Researcher: The target is a helix-turn-helix protein from Sphingomonadaceae.

Target sequence: MDDVKVQVLPDGRVARADAAKFLGYQPKTLAEWHRLGKGPQSRMVGGRRFYHIDDLRTFAQGAAA

Starting nanobody, numbered sequentially along the chain: QVQLQESGGGLVQTGGSLRLSCKASGRDSSIILMAWSRQAPGKQREFVASIFSVLGLTYYSGSVKGRFTVSRDNAKETVYLQMNDLKPEDSAVYYCAAMAKPYSDPDGPPEKYWGRGTQVTVSS

The predicted pose of the binder on its target:
């Protein structure tokens, strides 16, 4: 199971590529969800899109797209 | 389509332990997480615990944290809920759930599947 590596920063932030791996989707899928106003919550930090691990959990546990 | 079957429920005394199992079958989709919820008579179904396929991360409701442990046997597609130090308020039907990618739409949001439930009764 651990052949998939996902980096979670100490404060719980996860870059889009790692968020996609965590959920089992592609990064472009998360990008498209964001453009469409759906998917897990995210924010820009220093010009990069980050997700919080708690928001990924909330999305997966209660997803309605 | 995912099919879920719970087992291991029963009657136990306060302070006792039980271990629930949930086996997933009929899978055509990748499971993102499996979870346990419970519903006592006259109450809303509430989240108990979850375990994610990636990293094996676990999450617990405040009411069970420290007493319950969720784990997974990937070879058998089975998730367990070890319930220790049981209290009468833990009495409920326990449901297994899975969130999985849609088989026919790889870009679709996760779909939720429920088991039939297993009764846990904790006597005073």
């Amino acid at each position: 199971m651990d052949d998939v590596k996902v980096q979670v920063l100490p404060d719980g932030r996860v870059a889009r590529a790692d968020a996609a791996k965590f959920l089992g989707y592609q990064p472009k899928t998360l990008a498209e969800w964001h453009r469409l106003g759906k998917g897990p919550q995210s924010r820009m930090v220093g010009g990069r899109r980050f997700y919080h691990i708690d928001d990924l959990r909330t999305f997966a546990q209660g997803a309605a797209a | 389509q995912v099919q879920l079957q719970e087992s291991g429920g029963g009657l136990v005394q306060t302070g006792g332990s039980l271990r629930l199992s949930c086996k997933a079958s009929g899978r055509d989709s990748s499971i993102i997480l499996m979870a346990w919820s419970r519903q006592a008579p006259g109450k809303q179904r509430e989240f108990v615990a979850s375990i994610f396929s990636v990293l094996g991360l676990t999450y617990y409701s405040g009411s069970v944290k420290g007493r319950f442990t969720v784990s997974r046997d990937n070879a058998k597609e089975t998730v367990y809920l070890q319930m220790n130090d049981l209290k009468p308020e833990d009495s409920a039907v326990y449901y297994c759930a899975a969130m999985a990618k849609p088989y026919s739409d790889p870009d679709g949001p996760p779909e939720k599947y429920w088991g039939r439930g297993t009764q846990v009764t904790v006597s005073s």

All structures and binding effects here are predictions from modelled interfaces, not measurements.

Does F52L/G108T in the binder compromise recognition of the target?

Modeller: Yes, predicted recognition is compromised, and the starting design remains the reference. F52 in CDR2 rests against the target's F22, R57 and A60, while G108 in CDR3 makes a backbone hydrogen bond to target Y25. The variant has no reliable pose. Leucine may cover less surface and threonine may strain the loop, but their effects cannot be separated.

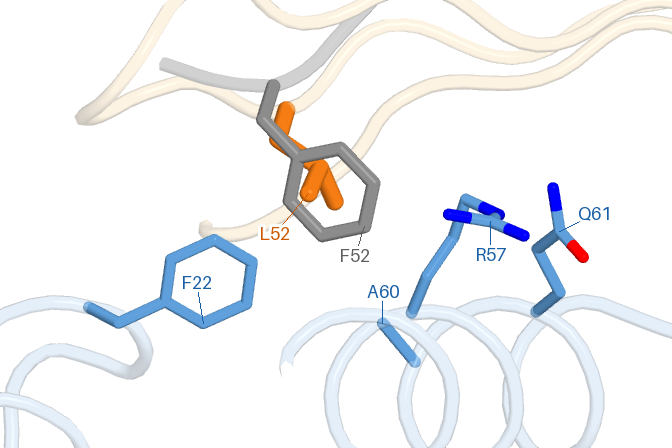
F52L near target F22, R57, A60 and Q61, with the old side chain gray, the new one orange and target residues blue. Throughout, dashed lines are the polar contacts of just the one model drawn; the text counts only contacts that most of the models share.

Researcher: How does P106L compare with the reference?

Modeller: It probably underperforms by a wide margin. P106 in CDR3 only grazes target Y25, yet with leucine the binder cannot be placed confidently. The proline may shape the loop so that its neighbour D107 can hydrogen-bond to target T29 and W33.

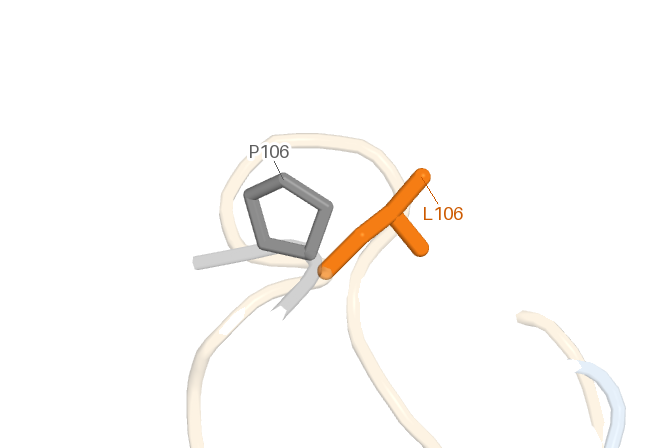
P106L laid onto the earlier design's pose, with no target residue close enough to draw.

Researcher: Would you label L57I beneficial, detrimental or neutral?

Modeller: Neutral, as predicted, so the reference keeps L57. Both side chains lie against the target's F22 and I53. This CDR2 position seems to accept either branching pattern in a hydrophobic residue of this size.

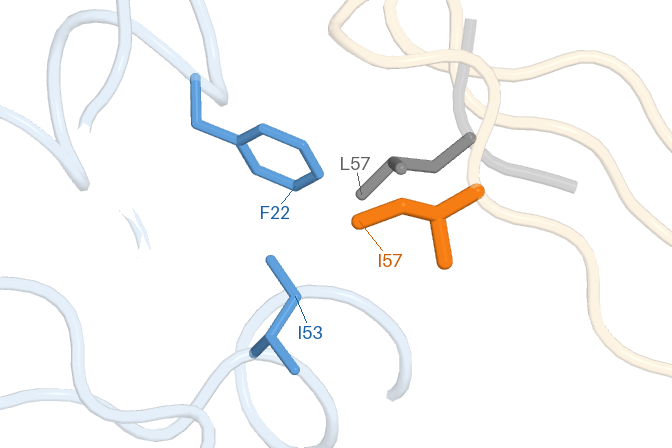
L57I beside target F22 and I53.

Researcher: Does S50W/Y59K impair recognition?

Modeller: Yes, it is predicted to, and the pair is dropped. In CDR2, S50 hydrogen-bonds to target Q61 and Y59 leans on target R57. No dependable pose emerges for the variant. Tryptophan could crowd the glutamine, and lysine would put positive charge beside an arginine, so either might be responsible.

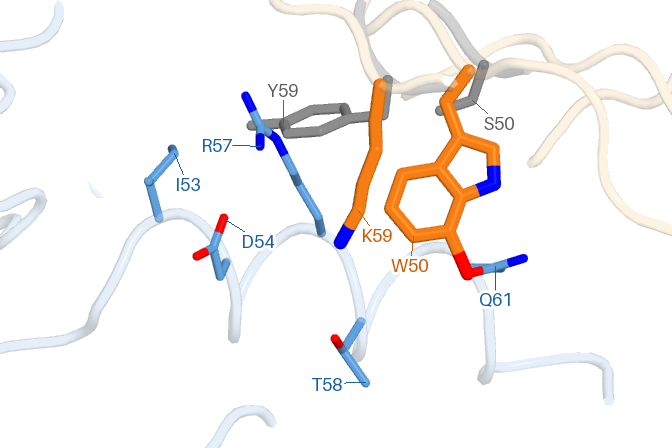
S50W/Y59K with target I53, D54, R57, T58 and Q61.

Researcher: How does S53R fare against the reference?

Modeller: It probably outperforms it, and becomes the new reference. Neither serine nor arginine holds a steady target contact at this CDR2 position. Elsewhere, binder L55 gains contact with target F22, and binder K101 with target G24. Any benefit may be indirect, through a small shift in how the loops sit.

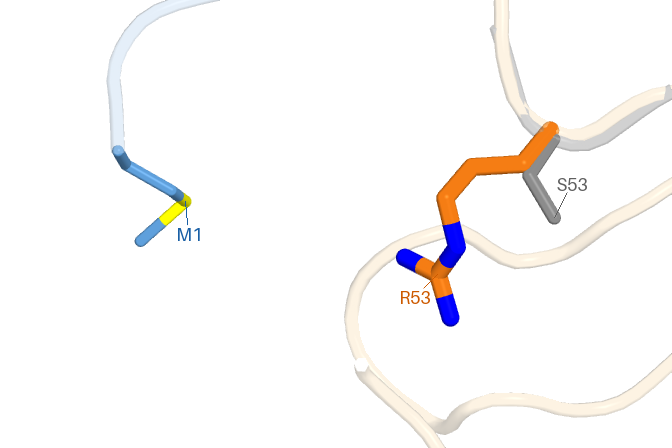
S53R near target M1.

Researcher: Which label fits I32F: beneficial, detrimental or neutral?

Modeller: Detrimental in the prediction, so I32 stays. This CDR1 isoleucine sits against target L23. Phenylalanine keeps that contact and reaches target A60, but binder L55 loses touch with target F22. The larger ring may disturb the fit of the surrounding residues.

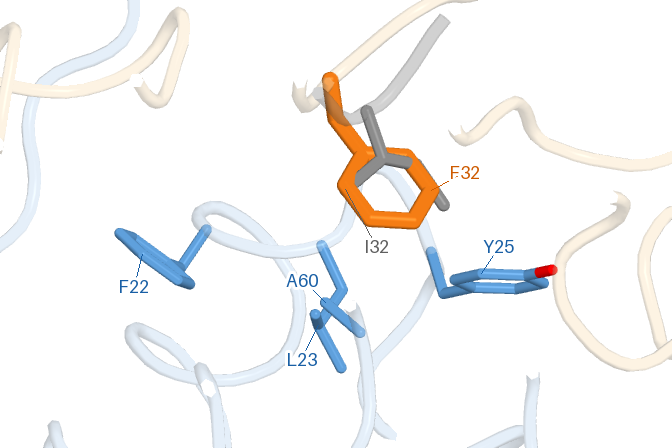
I32F among target F22, L23, Y25 and A60.

Researcher: Is recognition compromised by M99I/P109L?

Modeller: No, predicted recognition improves, and both CDR3 substitutions join the reference. M99 contacts the target's A63 and A64, whereas I99 only brushes A60 and A64. P109 skims target Y25 and W33, whereas L109 settles against W33 and F59. Leucine suits that aromatic patch and offers a plausible explanation, but neither substitution is seen alone.

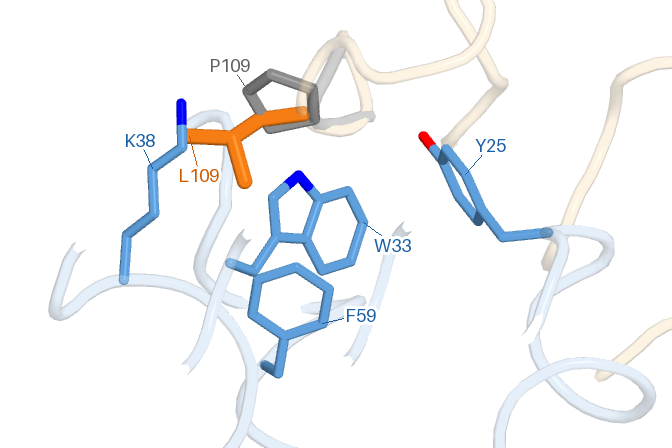
P109L with target Y25, W33, K38 and F59.

Researcher: Evaluate E111S against the reference.

Modeller: It probably matches the reference and is not adopted. E111 in CDR3 has only a glancing contact with target A64, and serine has no lasting one. Binder V54 also loses contact with target V6, at no evident cost. The glutamate's charge seems to contribute little.

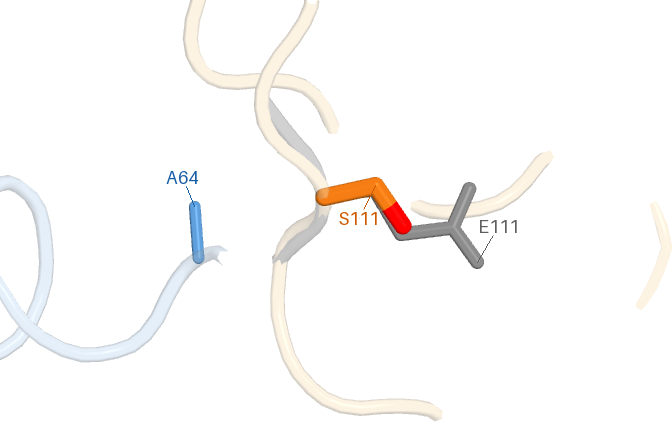
E111S near target A64.

Researcher: Is L33I beneficial, detrimental or neutral?

Modeller: It is predicted to be detrimental, so L33 stays. Both residues meet the target's helical A60 and Q61 from CDR1. Binder I99 gains contact with those same residues and binder V54 with target V4, but binder F52 loses target A60. Branching closer to the backbone may rearrange this packing unfavorably, although the same swap is tolerated at position 57.

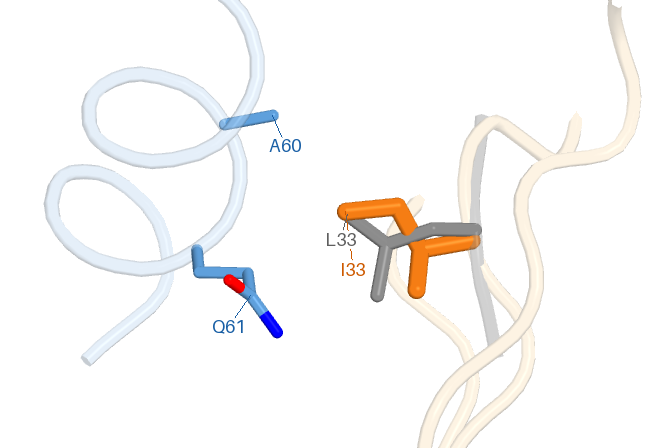
L33I against target A60 and Q61.

Researcher: Does P110L compromise recognition?

Modeller: Yes, severely, according to the prediction. P110 in CDR3 nestles against target Y25, F59 and A63, and leucine trades F59 for A60. In CDR2, S50 loses its hydrogen bond to target Q61, F52 leaves target A60 and L55 leaves target F22. A new salt bridge from binder R72 to target D3 does not compensate. Such scattered changes suggest that the proline helps seat the whole binder.

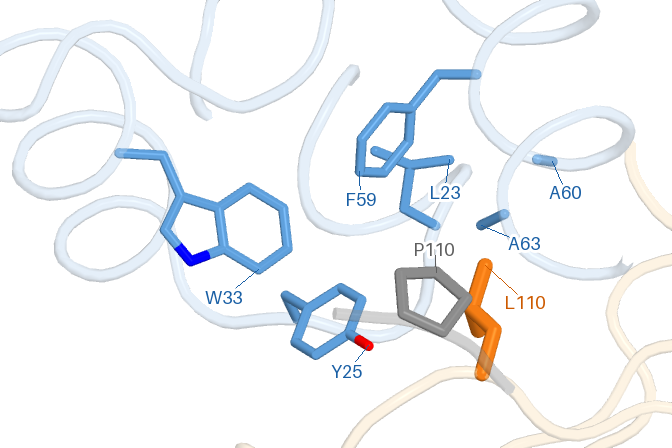
P110L among target L23, Y25, W33, F59, A60 and A63.

Researcher: How does the reversion R53S compare with the reference?

Modeller: It probably matches it, and R53 is retained. In the current reference, the arginine forms a salt bridge with target D2. Serine gives that up, while binder F47 picks up target Q61 and binder V54 picks up target V4. The bridge looks dispensable, and the earlier advantage of arginine may be marginal or depend on the rest of the sequence.

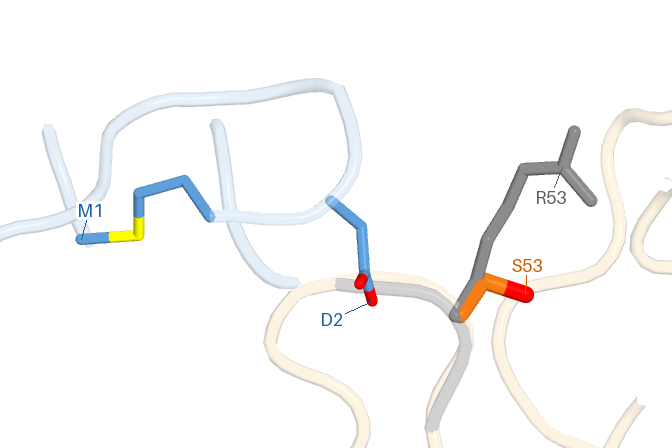
R53S near target M1 and D2.

Researcher: Choose a label for V54Y: beneficial, detrimental or neutral.

Modeller: Detrimental, as modelled, so V54 stays. This CDR2 valine touches the target's V6 and F22. Tyrosine keeps F22 but exchanges V6 for V4. A compact side chain probably fits better where the target's N-terminal loop meets the helix carrying F22.

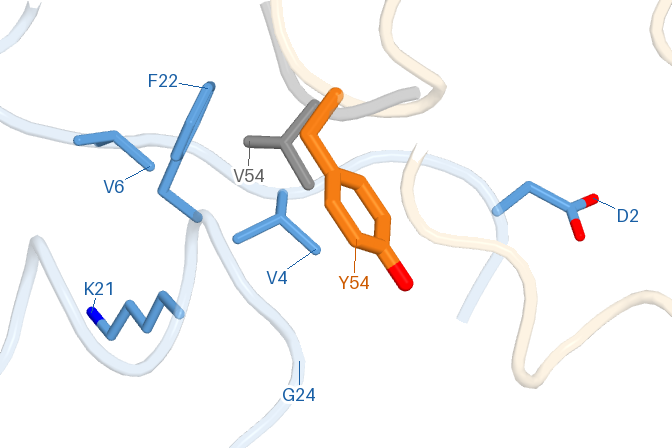
V54Y with target D2, V4, V6, K21, F22 and G24.

Researcher: Does P110I impair recognition?

Modeller: Yes, predicted recognition suffers greatly. The proline's fit against target Y25, F59 and A63 gives way to a complex with no trustworthy pose. With leucine also faring badly, hydrophobicity alone appears insufficient. The compact ring, or its restraint on the backbone, is probably what counts.

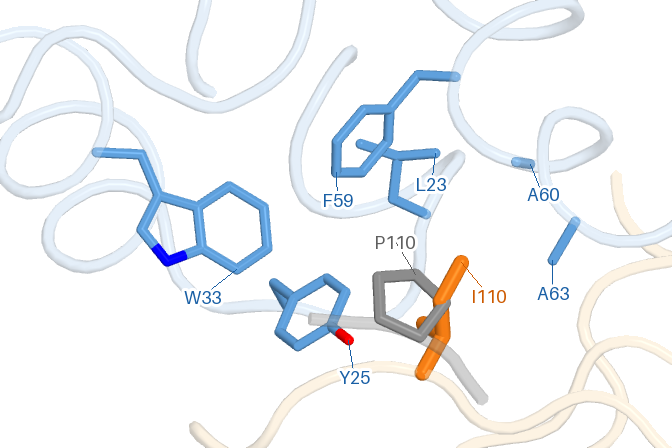
P110I with target L23, Y25, W33, F59, A60 and A63.

Researcher: Where does K112A stand relative to the reference?

Modeller: It probably outperforms it, and is carried forward. Lysine and alanine both touch target A64 from the end of CDR3. With alanine, the binder's framework joins in: R45 hydrogen-bonds to the backbone of target A64, and F47 meets target Q61. Binder I99 also reaches target A63. Trimming the long, charged side chain may let the target's C-terminal helix sit closer.

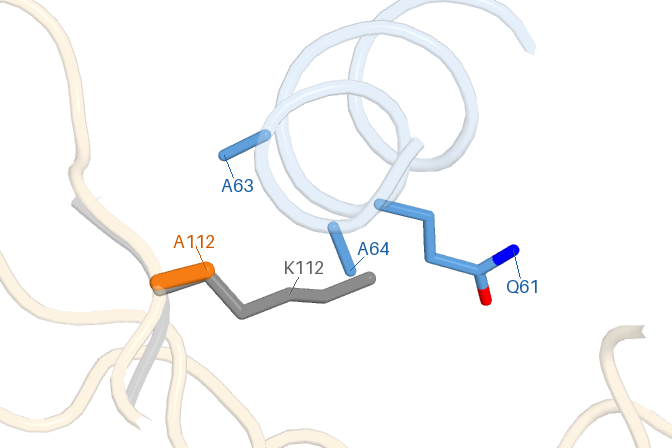
K112A beside target Q61, A63 and A64.

Researcher: On this updated reference, is I32F beneficial, detrimental or neutral?

Modeller: The prediction is detrimental again. Phenylalanine once more adds target A60 to the contact with L23, but this time binder R45 loses its hydrogen bond to target A64. In both backgrounds, extra bulk here seems to cost a contact elsewhere.

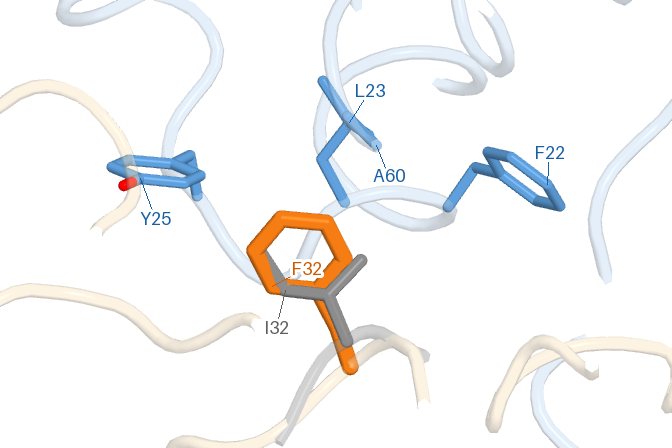
I32F beside target F22, L23, Y25 and A60.

Researcher: Does S104G compromise recognition?

Modeller: No, predicted recognition is unaffected, and the reference keeps S104. Neither residue engages the target consistently, and this part of CDR3 apparently tolerates glycine's added flexibility.

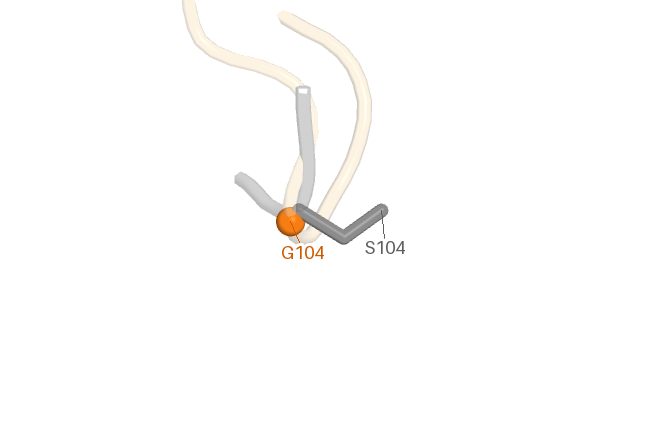
S104G, with no target residue near enough to draw.

Researcher: Evaluate I32F/L55G against the reference.

Modeller: It probably underperforms and is set aside. F32 again touches target L23 and A60. L55 in CDR2 covers target V6 and F22, while glycine scarcely reaches V6. Binder L33 loses target Q61, binder V54 loses target F22, and binder F52 shifts from target A60 to L56, with binder I99 meeting A60. Removing the leucine evidently does not rescue the phenylalanine, though this round cannot divide the cost between them.

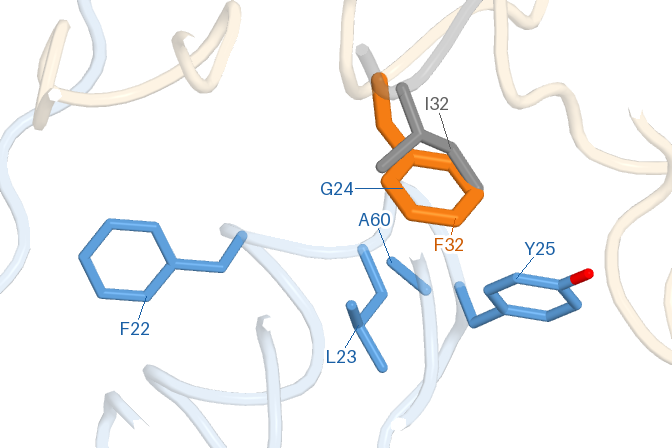
I32F, from the paired substitution, with target F22, L23, G24, Y25 and A60.

Researcher: And L55G alone: beneficial, detrimental or neutral?

Modeller: Detrimental, by prediction, so L55 stays. Glycine keeps no stable hold on target V6 or F22. Binder F52 again moves from target A60 to L56, and binder R45 loses its hydrogen bond. New contacts from binder I99 and A112, to target A60 and A63 respectively, do not make up for it. The leucine's hydrophobic cover appears to matter in its own right.

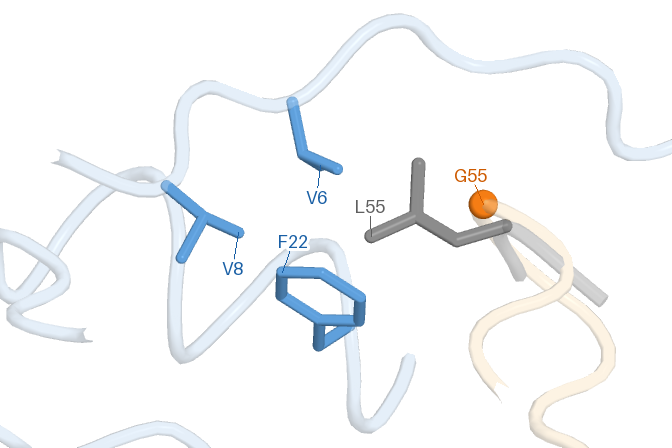
L55G near target V6, V8 and F22.

Researcher: Does I32N/L109E compromise recognition?

Modeller: Yes, the predicted loss is large, and neither is kept. N32 replaces packing against target L23 with a hydrogen bond to its backbone. E109 still touches target W33 and F59, loses K38 and hydrogen-bonds to the backbone of G39. Binder R45 loses its bond to target A64. The new hydrogen bonds probably cannot repay the cost of stripping water from polar groups on hydrophobic patches, though each substitution's share is unknown.

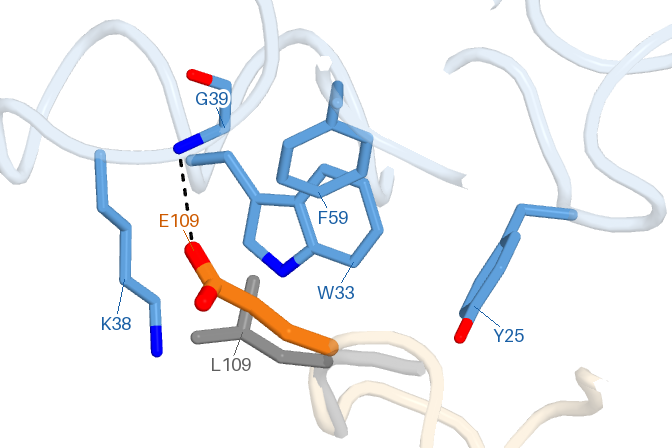
L109E with target Y25, W33, K38, G39 and F59.

Researcher: Which design comes out best overall?

Modeller: The one carrying S53R/M99I/P109L/K112A. It is predicted to bind far better than the starting design, and its modelled interface is confident.

Final sequence: QVQLQESGGGLVQTGGSLRLSCKASGRDSSIILMAWSRQAPGKQREFVASIFRVLGLTYYSGSVKGRFTVSRDNAKETVYLQMNDLKPEDSAVYYCAAIAKPYSDPDGLPEAYWGRGTQVTVSS

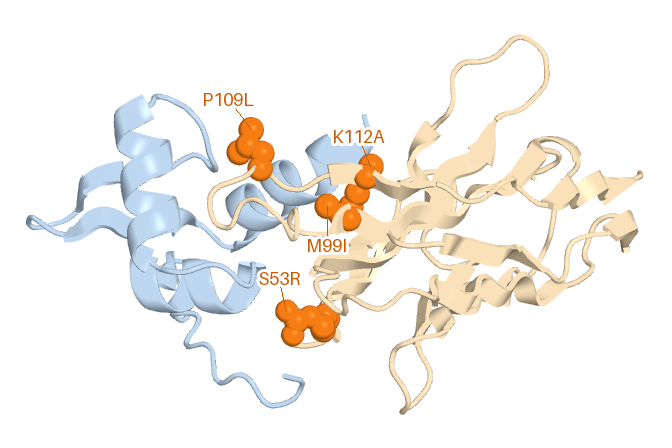
The final complex, with the target pale blue, the binder pale orange and side chains that differ from the start as orange spheres.

Researcher: What does this target want from a binder?

Modeller: The predictions favor closely fitted hydrophobic side chains. Around target F22, L23 and the N-terminal valines, that means binder I32, a compact V54, L55, and leucine or isoleucine at 57. Along the target helix from R57 to A64, they favor L33 and a small residue at 112. F52, Y59, S50 with its hydrogen bond to target Q61, and I99 also line that helix, though their individual importance is unresolved.

For the target's aromatic Y25, W33 and F59, the predictions favor keeping binder P106 and P110, probably with leucine at 109. Hydrogen bonds from binder K101, D107 and G108 accompany that packing. Binder positions 53, 104 and 111 look more forgiving.

They argue against replacing either proline with a larger aliphatic residue, aromatic bulk at 32 or 54, isoleucine at 33, glycine at 55, and making 32 and 109 polar together.